Client: How does a binder grip a surface where acidic side chains and exposed backbone lie among hydrophobic patches? My target is transcription elongation factor GreB from Desulfallaceae, and I start from a 75-residue minibinder.

Target: MQERVELTKQTYENLIAGLVQVEEVKEDLLKDFFPDEIKERNKMMQTIENYISCVSQLAQNIKISETADNKLPMVLIGSEVDLEDLDYNETTKLRIMLPGEDMDIDDASCLSPIGTSLLLKKVGEEIAVQTPGGVCRYRVNAISLPYY

Starting binder: PRRLRVRLEVDGERREFTLPPRKSRRFLQRLARGNFRLPDGEYQVVQNPVAVEDEDDDDDDVLVVEVKAKRIRRR

The predicted pose of the binder on its target:
């Protein structure tokens, strides 16, 4: 029994455009973010390459349907994520974005500790995020992708 | 909860400020997202912030973090 992801045409095209954008910017982005930290840069590049590979594989199995609910099985760059802060019993919502001009103050950079930890996570998964202030724990409660 | 001393660098210019414990938690949460707000504007982190060791012997009440950022353009 196979459960295929169904997307409208517009949502599929947006997903593909986002994947292309990541491919196009990844090298320069990581050189800028890790100018002197070669080991950390390579580690993040591996994370980004794994992301691209997983999303590309997902895209090959998407069914396009005008009636699709646009439900995605995991956090992508561009997703809005509802999080539960397990340390303080608080909820928050954030959008995962590439750093740059299109990123708003309430977004999370995909290169940040929390943004990186969220990539490819599924609803119900818990993450432990290493930050300068200590370990922060979250659970993914919901994932959505904006429609046009 | 600890006081937070932030050593901030923006375009080569350095600033330092200290936050009381009640503000430190939320500011650290913002740093973990890669963005933060100060009275003079909004900033995007350009490298992951790093906790640093303070020379002070009684510094277990203060966390020191080095932050490099750029000003986000306003619309």
């Amino acid at each position: 029994m196979q459960e295929r992801v169904e997307l409208t045409k517009q949502t599929y095209e947006n997903l593909i455009a986002g994947l292309v954008q990541v491919e196009e910017v990844k090298e320069d982005l990581l050189k800028d973010f890790f100018p002197d930290e070669i080991k950390e840069r390579n580690k993040m590049m591996q994370t980004i390459e794994n992301y691209i590979s997983c999303v590309s594989q997902l895209a090959q199995n998407i069914k396009i349907s005008e009636t699709a609910d646009n439900k995605l099985p995991m956090v992508l760059i561009g997703s809005e994520v509802d999080l539960e802060d397990l340390d303080y019993n608080e909820t928050t919502k954030l959008r995962i974005m590439l750093p740059g001009e299109d990123m708003d103050i309430d977004d999370a950079s995909c290169l940040s500790p929390i943004g990186t930890s969220l990539l490819l996570k599924k609803v119900g998964e818990e993450i432990a995020v290493q930050t300068p202030g200590g370990v922060c724990r979250y659970r993914v409660n919901a994932i959505s992708l904006p429609y046009y | 909860p600890r006081r937070l001393r932030v050593r901030l660098e923006v375009d080569g210019e350095r600033r330092e400020f200290t936050l009381p414990p009640r503000k430190s938690r939320r500011f650290l949460q913002r740093l973990a997202r890669g963005n933060f707000r100060l009275p003079d504007g909004e900033y995007q982190v350009v490298q992951n912030p790093v906790a640093v060791e303070d020379e002070d012997d009684d510094d277990d009440d203060v966390l020191v973090v080095e932050v490099k950022a750029k000003r986000i353009r306003r619309r």

Consultant: It has to cover the hydrophobic patches while giving any polar group it buries a partner. All structures and binding changes here are computed, with no measurement to confirm them. Each design is compared with the parent sequence, the best so far, and replacements are always in the binder.

Client: What do L28→Y and Q44→E do?

Consultant: They are predicted to be harmless, though no gain, so the parent sequence stays. In the helix, Y28 extends leucine's contact with target G133 to P132. On its strand, E44 keeps the hydrogen bond to the target's G100 backbone but trades P99 for M103.

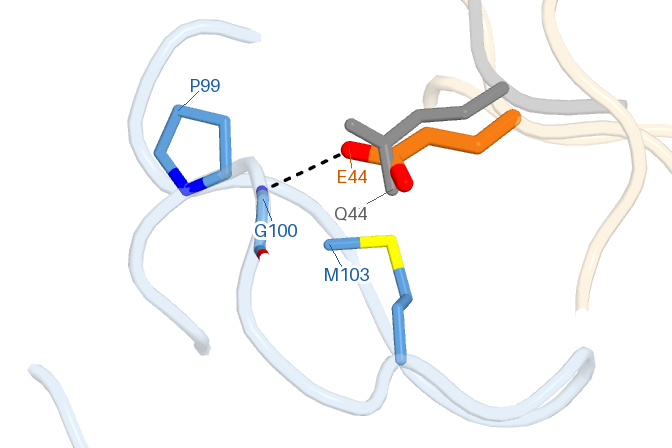
Q44→E near target P99, G100 and M103, with the old side chain gray, the new one orange and target residues blue. The close-ups each come from a single predicted structure, whose polar contacts are dashed; the description keeps to bonds found in a majority of the models.

Client: And R25→K with P49→E?

Consultant: That is predicted to be very harmful, and no reliable binding arrangement emerges. Helix residue R25 lies against target Y88 and forms a salt bridge with E90, while loop residue P49 only grazes P132. Lysine keeps the charge but lacks arginine's flat, hydrogen-bonding tip, which may matter, as may losing proline's stiffness.

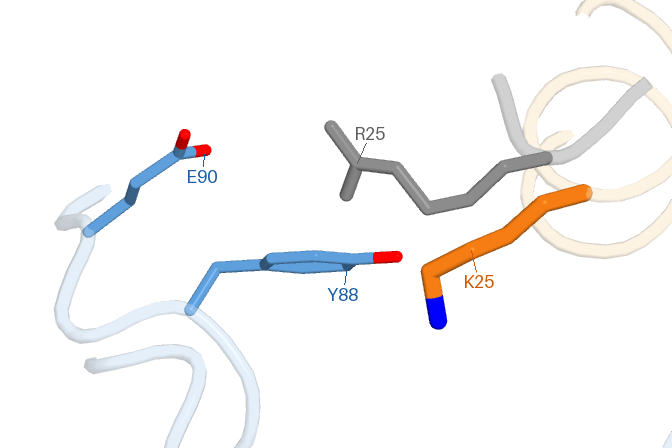
R25→K beside target Y88 and E90.

Client: How about R30→Q and V46→L?

Consultant: These are predicted to be helpful, and both enter the parent sequence. Q30 gives up arginine's bonds to target D106 and the I105 backbone. However, the longer L46 rests against target F33, which valine hardly reaches, and neighbouring Q47 gains a backbone hydrogen bond there. A better-seated loop may outweigh the lost salt bridge.

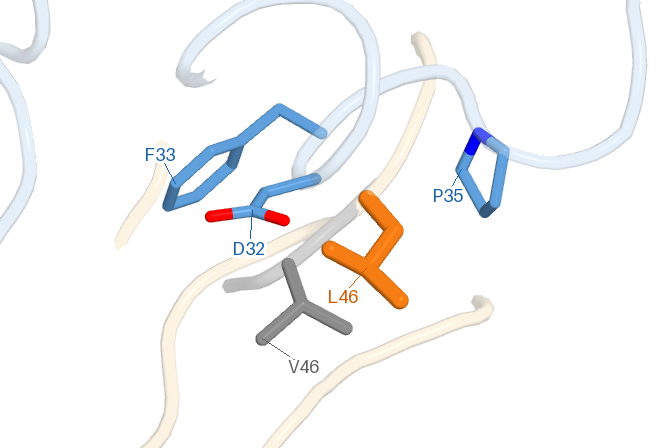
V46→L near target D32, F33 and P35.

Client: What about L28→Q with V65→L?

Consultant: The pair is predicted to be harmless but is not kept. Q28 hydrogen-bonds to the target's G133 backbone where leucine simply touches it, and L65 meets P132 as valine does. Both positions seem to allow some variety.

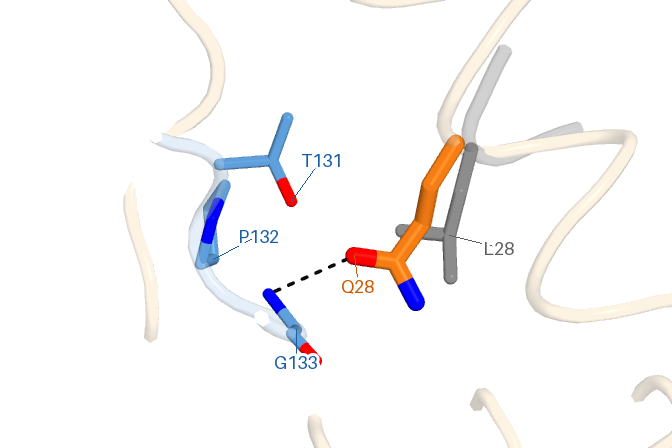
L28→Q beside target T131, P132 and G133.

Client: Suppose I make R25→L and N48→M.

Consultant: The predicted effect is very harmful. L25 still touches target Y88 but cannot pair with E90, although binder R26 takes over that bridge. M48 loses a backbone bond to target E40 and gains contact with F33 and F34. Extra hydrophobic contact is evidently not enough here.

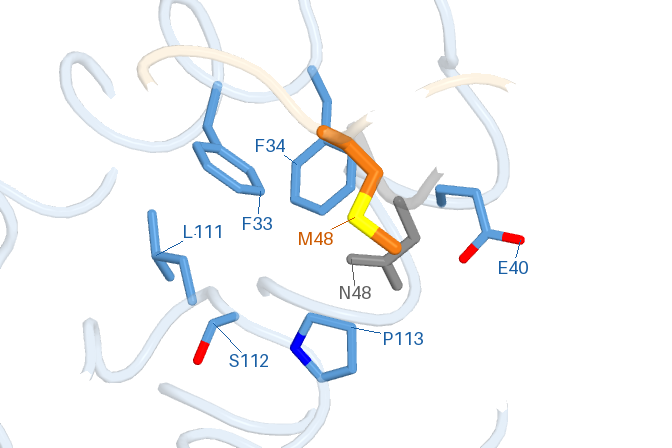
N48→M among target F33, F34, E40 and P113.

Client: And R25→Q with L63→A?

Consultant: This design is predicted to be harmful, though less so. Q25 hydrogen-bonds to target Y88 but has no charge for E90. A63 loses leucine's faint contact with target P132 and G133, and the binder shifts position. Either replacement could be responsible.

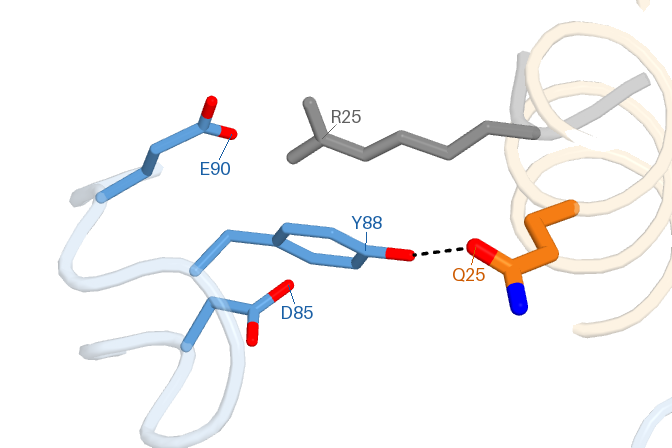
R25→Q near target D85, Y88 and E90.

Client: What happens with Q29→R and Q47→E?

Consultant: They are predicted to be harmful. In the helix, R29 gains salt bridges to target D85 and D87, but R25 loses its bridge to E90. E47 moves to target P35, giving up the backbone bond to F33. New ion pairs may not repay what is displaced.

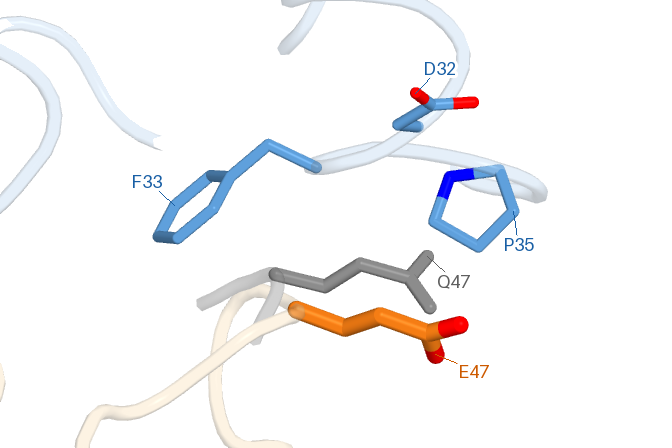
Q47→E near target D32, F33 and P35, with the old binder laid onto the new pose.

Client: Take R33→F, E42→Y, N48→V and K70→A together.

Consultant: The set is predicted to be very harmful, leaving the complex uncertain. In the parent sequence, R33 lies among target L94, A108 and I114, its backbone bonded to S109 and S112. A rigid ring may fit poorly there, but E42, N48 and K70 also touch the target, at I105, P113 and F33 respectively, so the cause is unresolved.

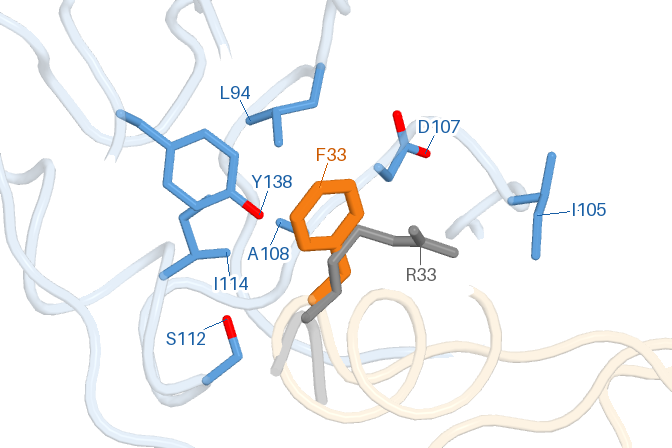
R33→F among target L94, A108, S112 and I114.

Client: What of A32→F, V45→L, L46→N and R73→E?

Consultant: These are predicted to be strongly harmful. F32 keeps alanine's backbone bonds to target S112 and I114 and adds contact with T131 and C136, but binder R33 slips off I114, perhaps through crowding. N46 loses leucine's hold on target F33, and the backbone bond from binder Q47 goes too. Positions 45 and 73 make little contact either way.

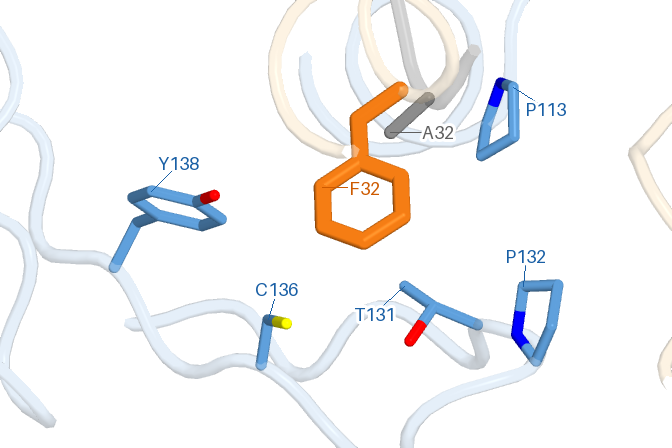
A32→F near target T131, C136 and Y138.

Client: And Q44→E with Q47→G?

Consultant: This pair is predicted to be helpful and joins the parent sequence. Contacts actually thin out: E44 only brushes target P99, while G47 sheds contact with F34 and E37 but keeps the backbone bond to F33. That leaves the gain unexplained, though glycine may let the loop make its bond with less strain.

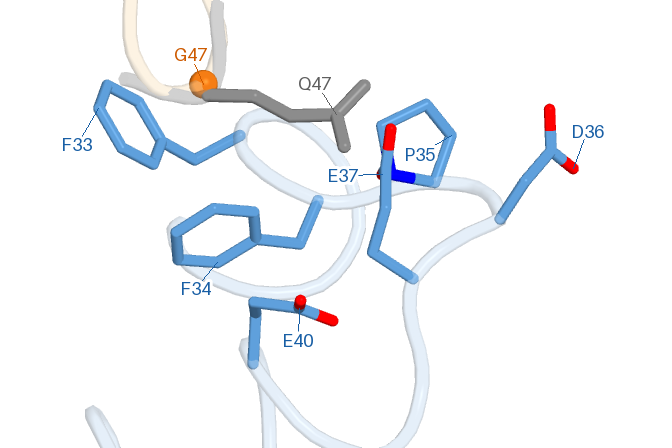
Q47→G near target F33, F34 and E37.

Client: How do R25→P and R73→Q fare?

Consultant: They are predicted to be harmful. P25 loses target Y88 and E90, and proline can distort a helix. Position 73 has no lasting contact before or after, so position 25 is the likelier cause.

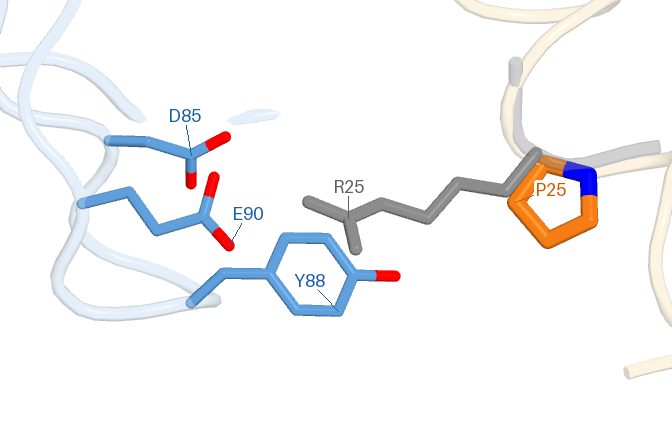
R25→P near target D85, Y88 and E90.

Client: What about F36→I with L63→A?

Consultant: The prediction is again harmful. Both strand residues scarcely meet the target, F36 at I105 and L63 at P132 and G133, so the contacts explain little. Smaller side chains might support the binder's own fold less well.

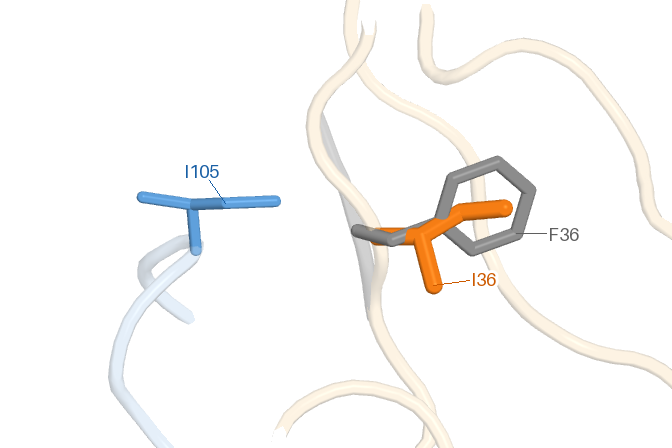
F36→I beside target I105.

Client: And R33→D with G47→R?

Consultant: That design is predicted to be very harmful, with no dependable placement on the target. Aspartate would put a short, charged group near hydrophobic target L94 and I114 and acidic D106 and D107. Arginine would also remove glycine's freedom at the bond to target F33.

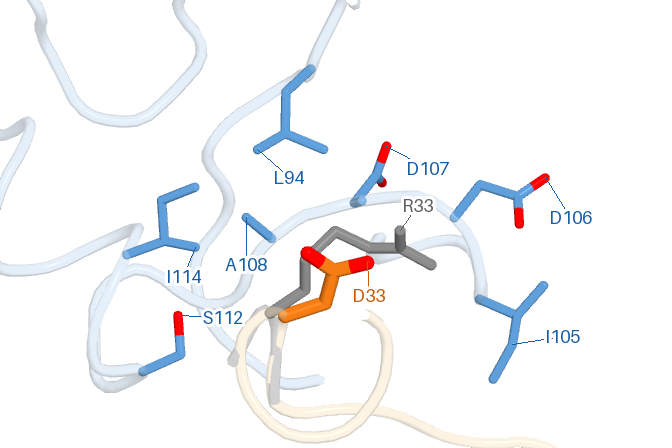
R33→D near target L94, D106, D107 and I114, with the variant laid onto the earlier pose.

Client: Suppose I combine G34→T and N48→V.

Consultant: The combination is predicted to be very harmful, and how it would dock is unclear. G34 and N48 only skim target S112 and F34, respectively. Branched side chains may resist backbone shapes that glycine and asparagine readily adopt in loops.

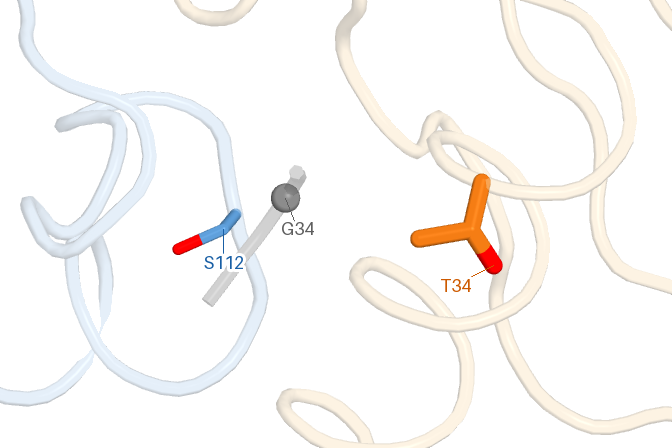
G34→T beside target S112, with the variant laid onto the earlier pose.

Client: What do P21→G, A32→Q, L46→A and G47→K give?

Consultant: A strongly harmful change is predicted. Q32 adds a hydrogen bond to target Y138, and K47 gains a salt bridge to E37 but loses the backbone bond to F33. A46 remains marginal to the interface and G21 outside it. The lost backbone bond is one plausible cause.

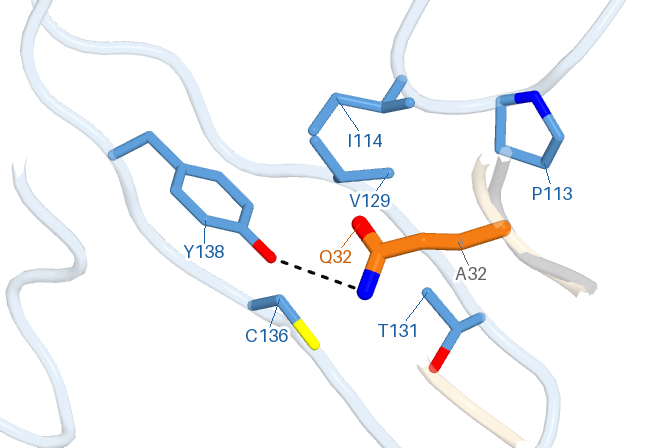
A32→Q near target I114, T131 and Y138.

Client: And K23→E, R33→Q, N35→R and E66→R?

Consultant: Together they are predicted to be helpful, and all enter the parent sequence. Q33 leaves target L94 but keeps A108, I114 and the serine bonds, and its amide now bonds to the backbone of D106 and D107. On its strand, R35 trades target D107 for the backbone of G100 and M103 and lies against I105. Positions 23 and 66 make no lasting contact. Fuller pairing with that target loop may explain the gain, though no replacement is isolated.

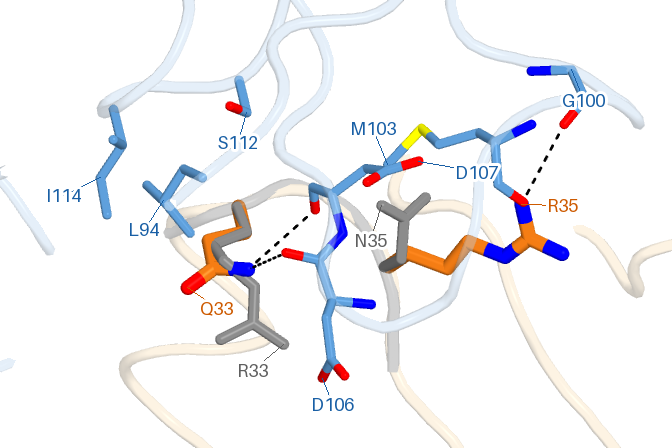
R33→Q and N35→R near target G100, M103, D106, D107 and I114.

Client: What about L31→Q, G34→Y, R35→H and V50→I?

Consultant: These are predicted to be very harmful, yielding no trustworthy complex. Tyrosine may crowd the turn by target S109 and S112, and histidine lacks arginine's reach toward G100. L31 and V50 only graze target P113 and P132, though a polar Q31 could unsettle the binder's fold.

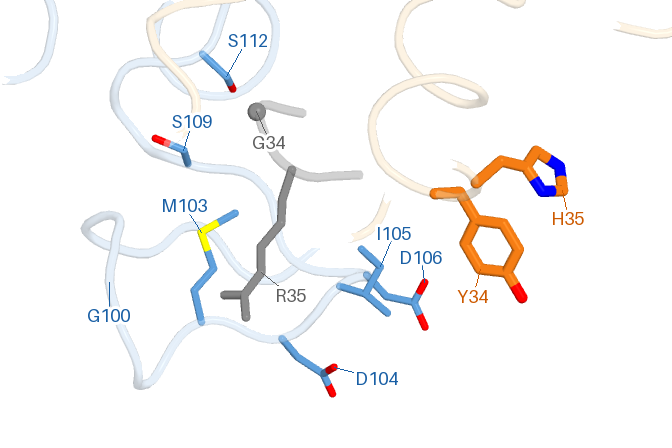
R35→H and G34→Y near target G100, M103, S109 and S112, with the variant laid onto the earlier pose.

Client: And A32→Q with R35→N?

Consultant: This is predicted to be harmless, and the parent sequence stands. Q32 bonds to target Y138 as binder Q29 lets go of it, while N35 returns to the target's D107 backbone. The effects could cancel, but neither alanine nor arginine seems indispensable here.

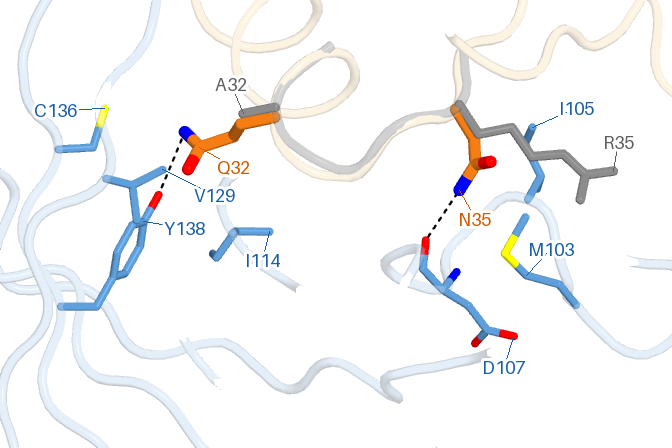
A32→Q and R35→N near target M103, D107 and Y138.

Client: How about R35→K, F36→K, R74→K and R75→Y?

Consultant: They are predicted to be harmful. K35 keeps target M103 but loses G100 and I105, and binder Q33 loses its bond to D106. K36 still grazes target I105 but may weaken the fold, while the tail replacements lose only faint contact with E101.

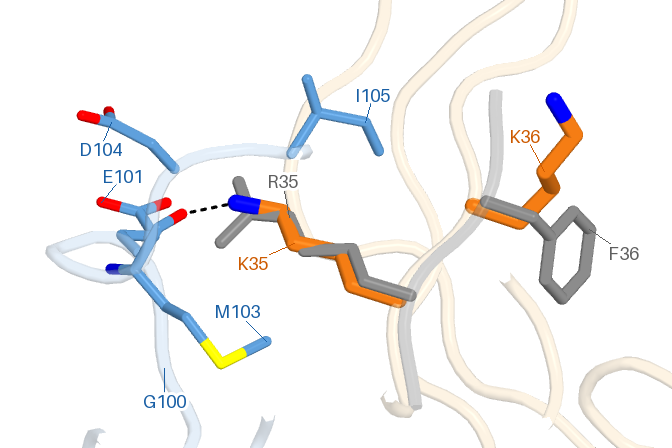
R35→K and F36→K near target G100, M103 and I105.

Client: Which design comes out best overall?

Consultant: The one carrying K23→E, R30→Q, R33→Q, N35→R, Q44→E, V46→L, Q47→G and E66→R. It is predicted to bind far better than the start, with a confidently modelled interface.

Final binder: PRRLRVRLEVDGERREFTLPPRESRRFLQQLAQGRFRLPDGEYEVLGNPVAVEDEDDDDDDVLVVRVKAKRIRRR

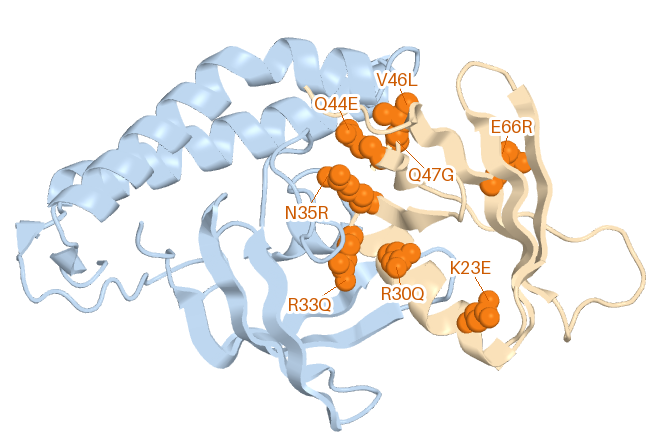
The whole final complex, with the target pale blue, the binder pale orange and side chains that differ from the start as orange spheres.

Client: So what does this target want from a binder?

Consultant: The predictions favor arginine at binder position 25, against target Y88 and paired with D85 and E90. They favor backbone bonds from positions 32 and 33 to target S109, S112 and I114, with alanine or glutamine at 32 and an unbranched hydrogen-bonding side chain such as glutamine at 33. Arginine or asparagine at 35 pairs with the target's loop backbone. Glycine at 47 suits the backbone bond to target F33, while L28, P49, A51 and V65 cover target P132 and G133.

The predictions argue against replacing R25, G34, F36, N48 or L63, putting a ring at 32 or 33 or an acid at 33, and trading the backbone bond at 47 for a salt bridge. Since every design changes several residues, these remain inferences about individual positions.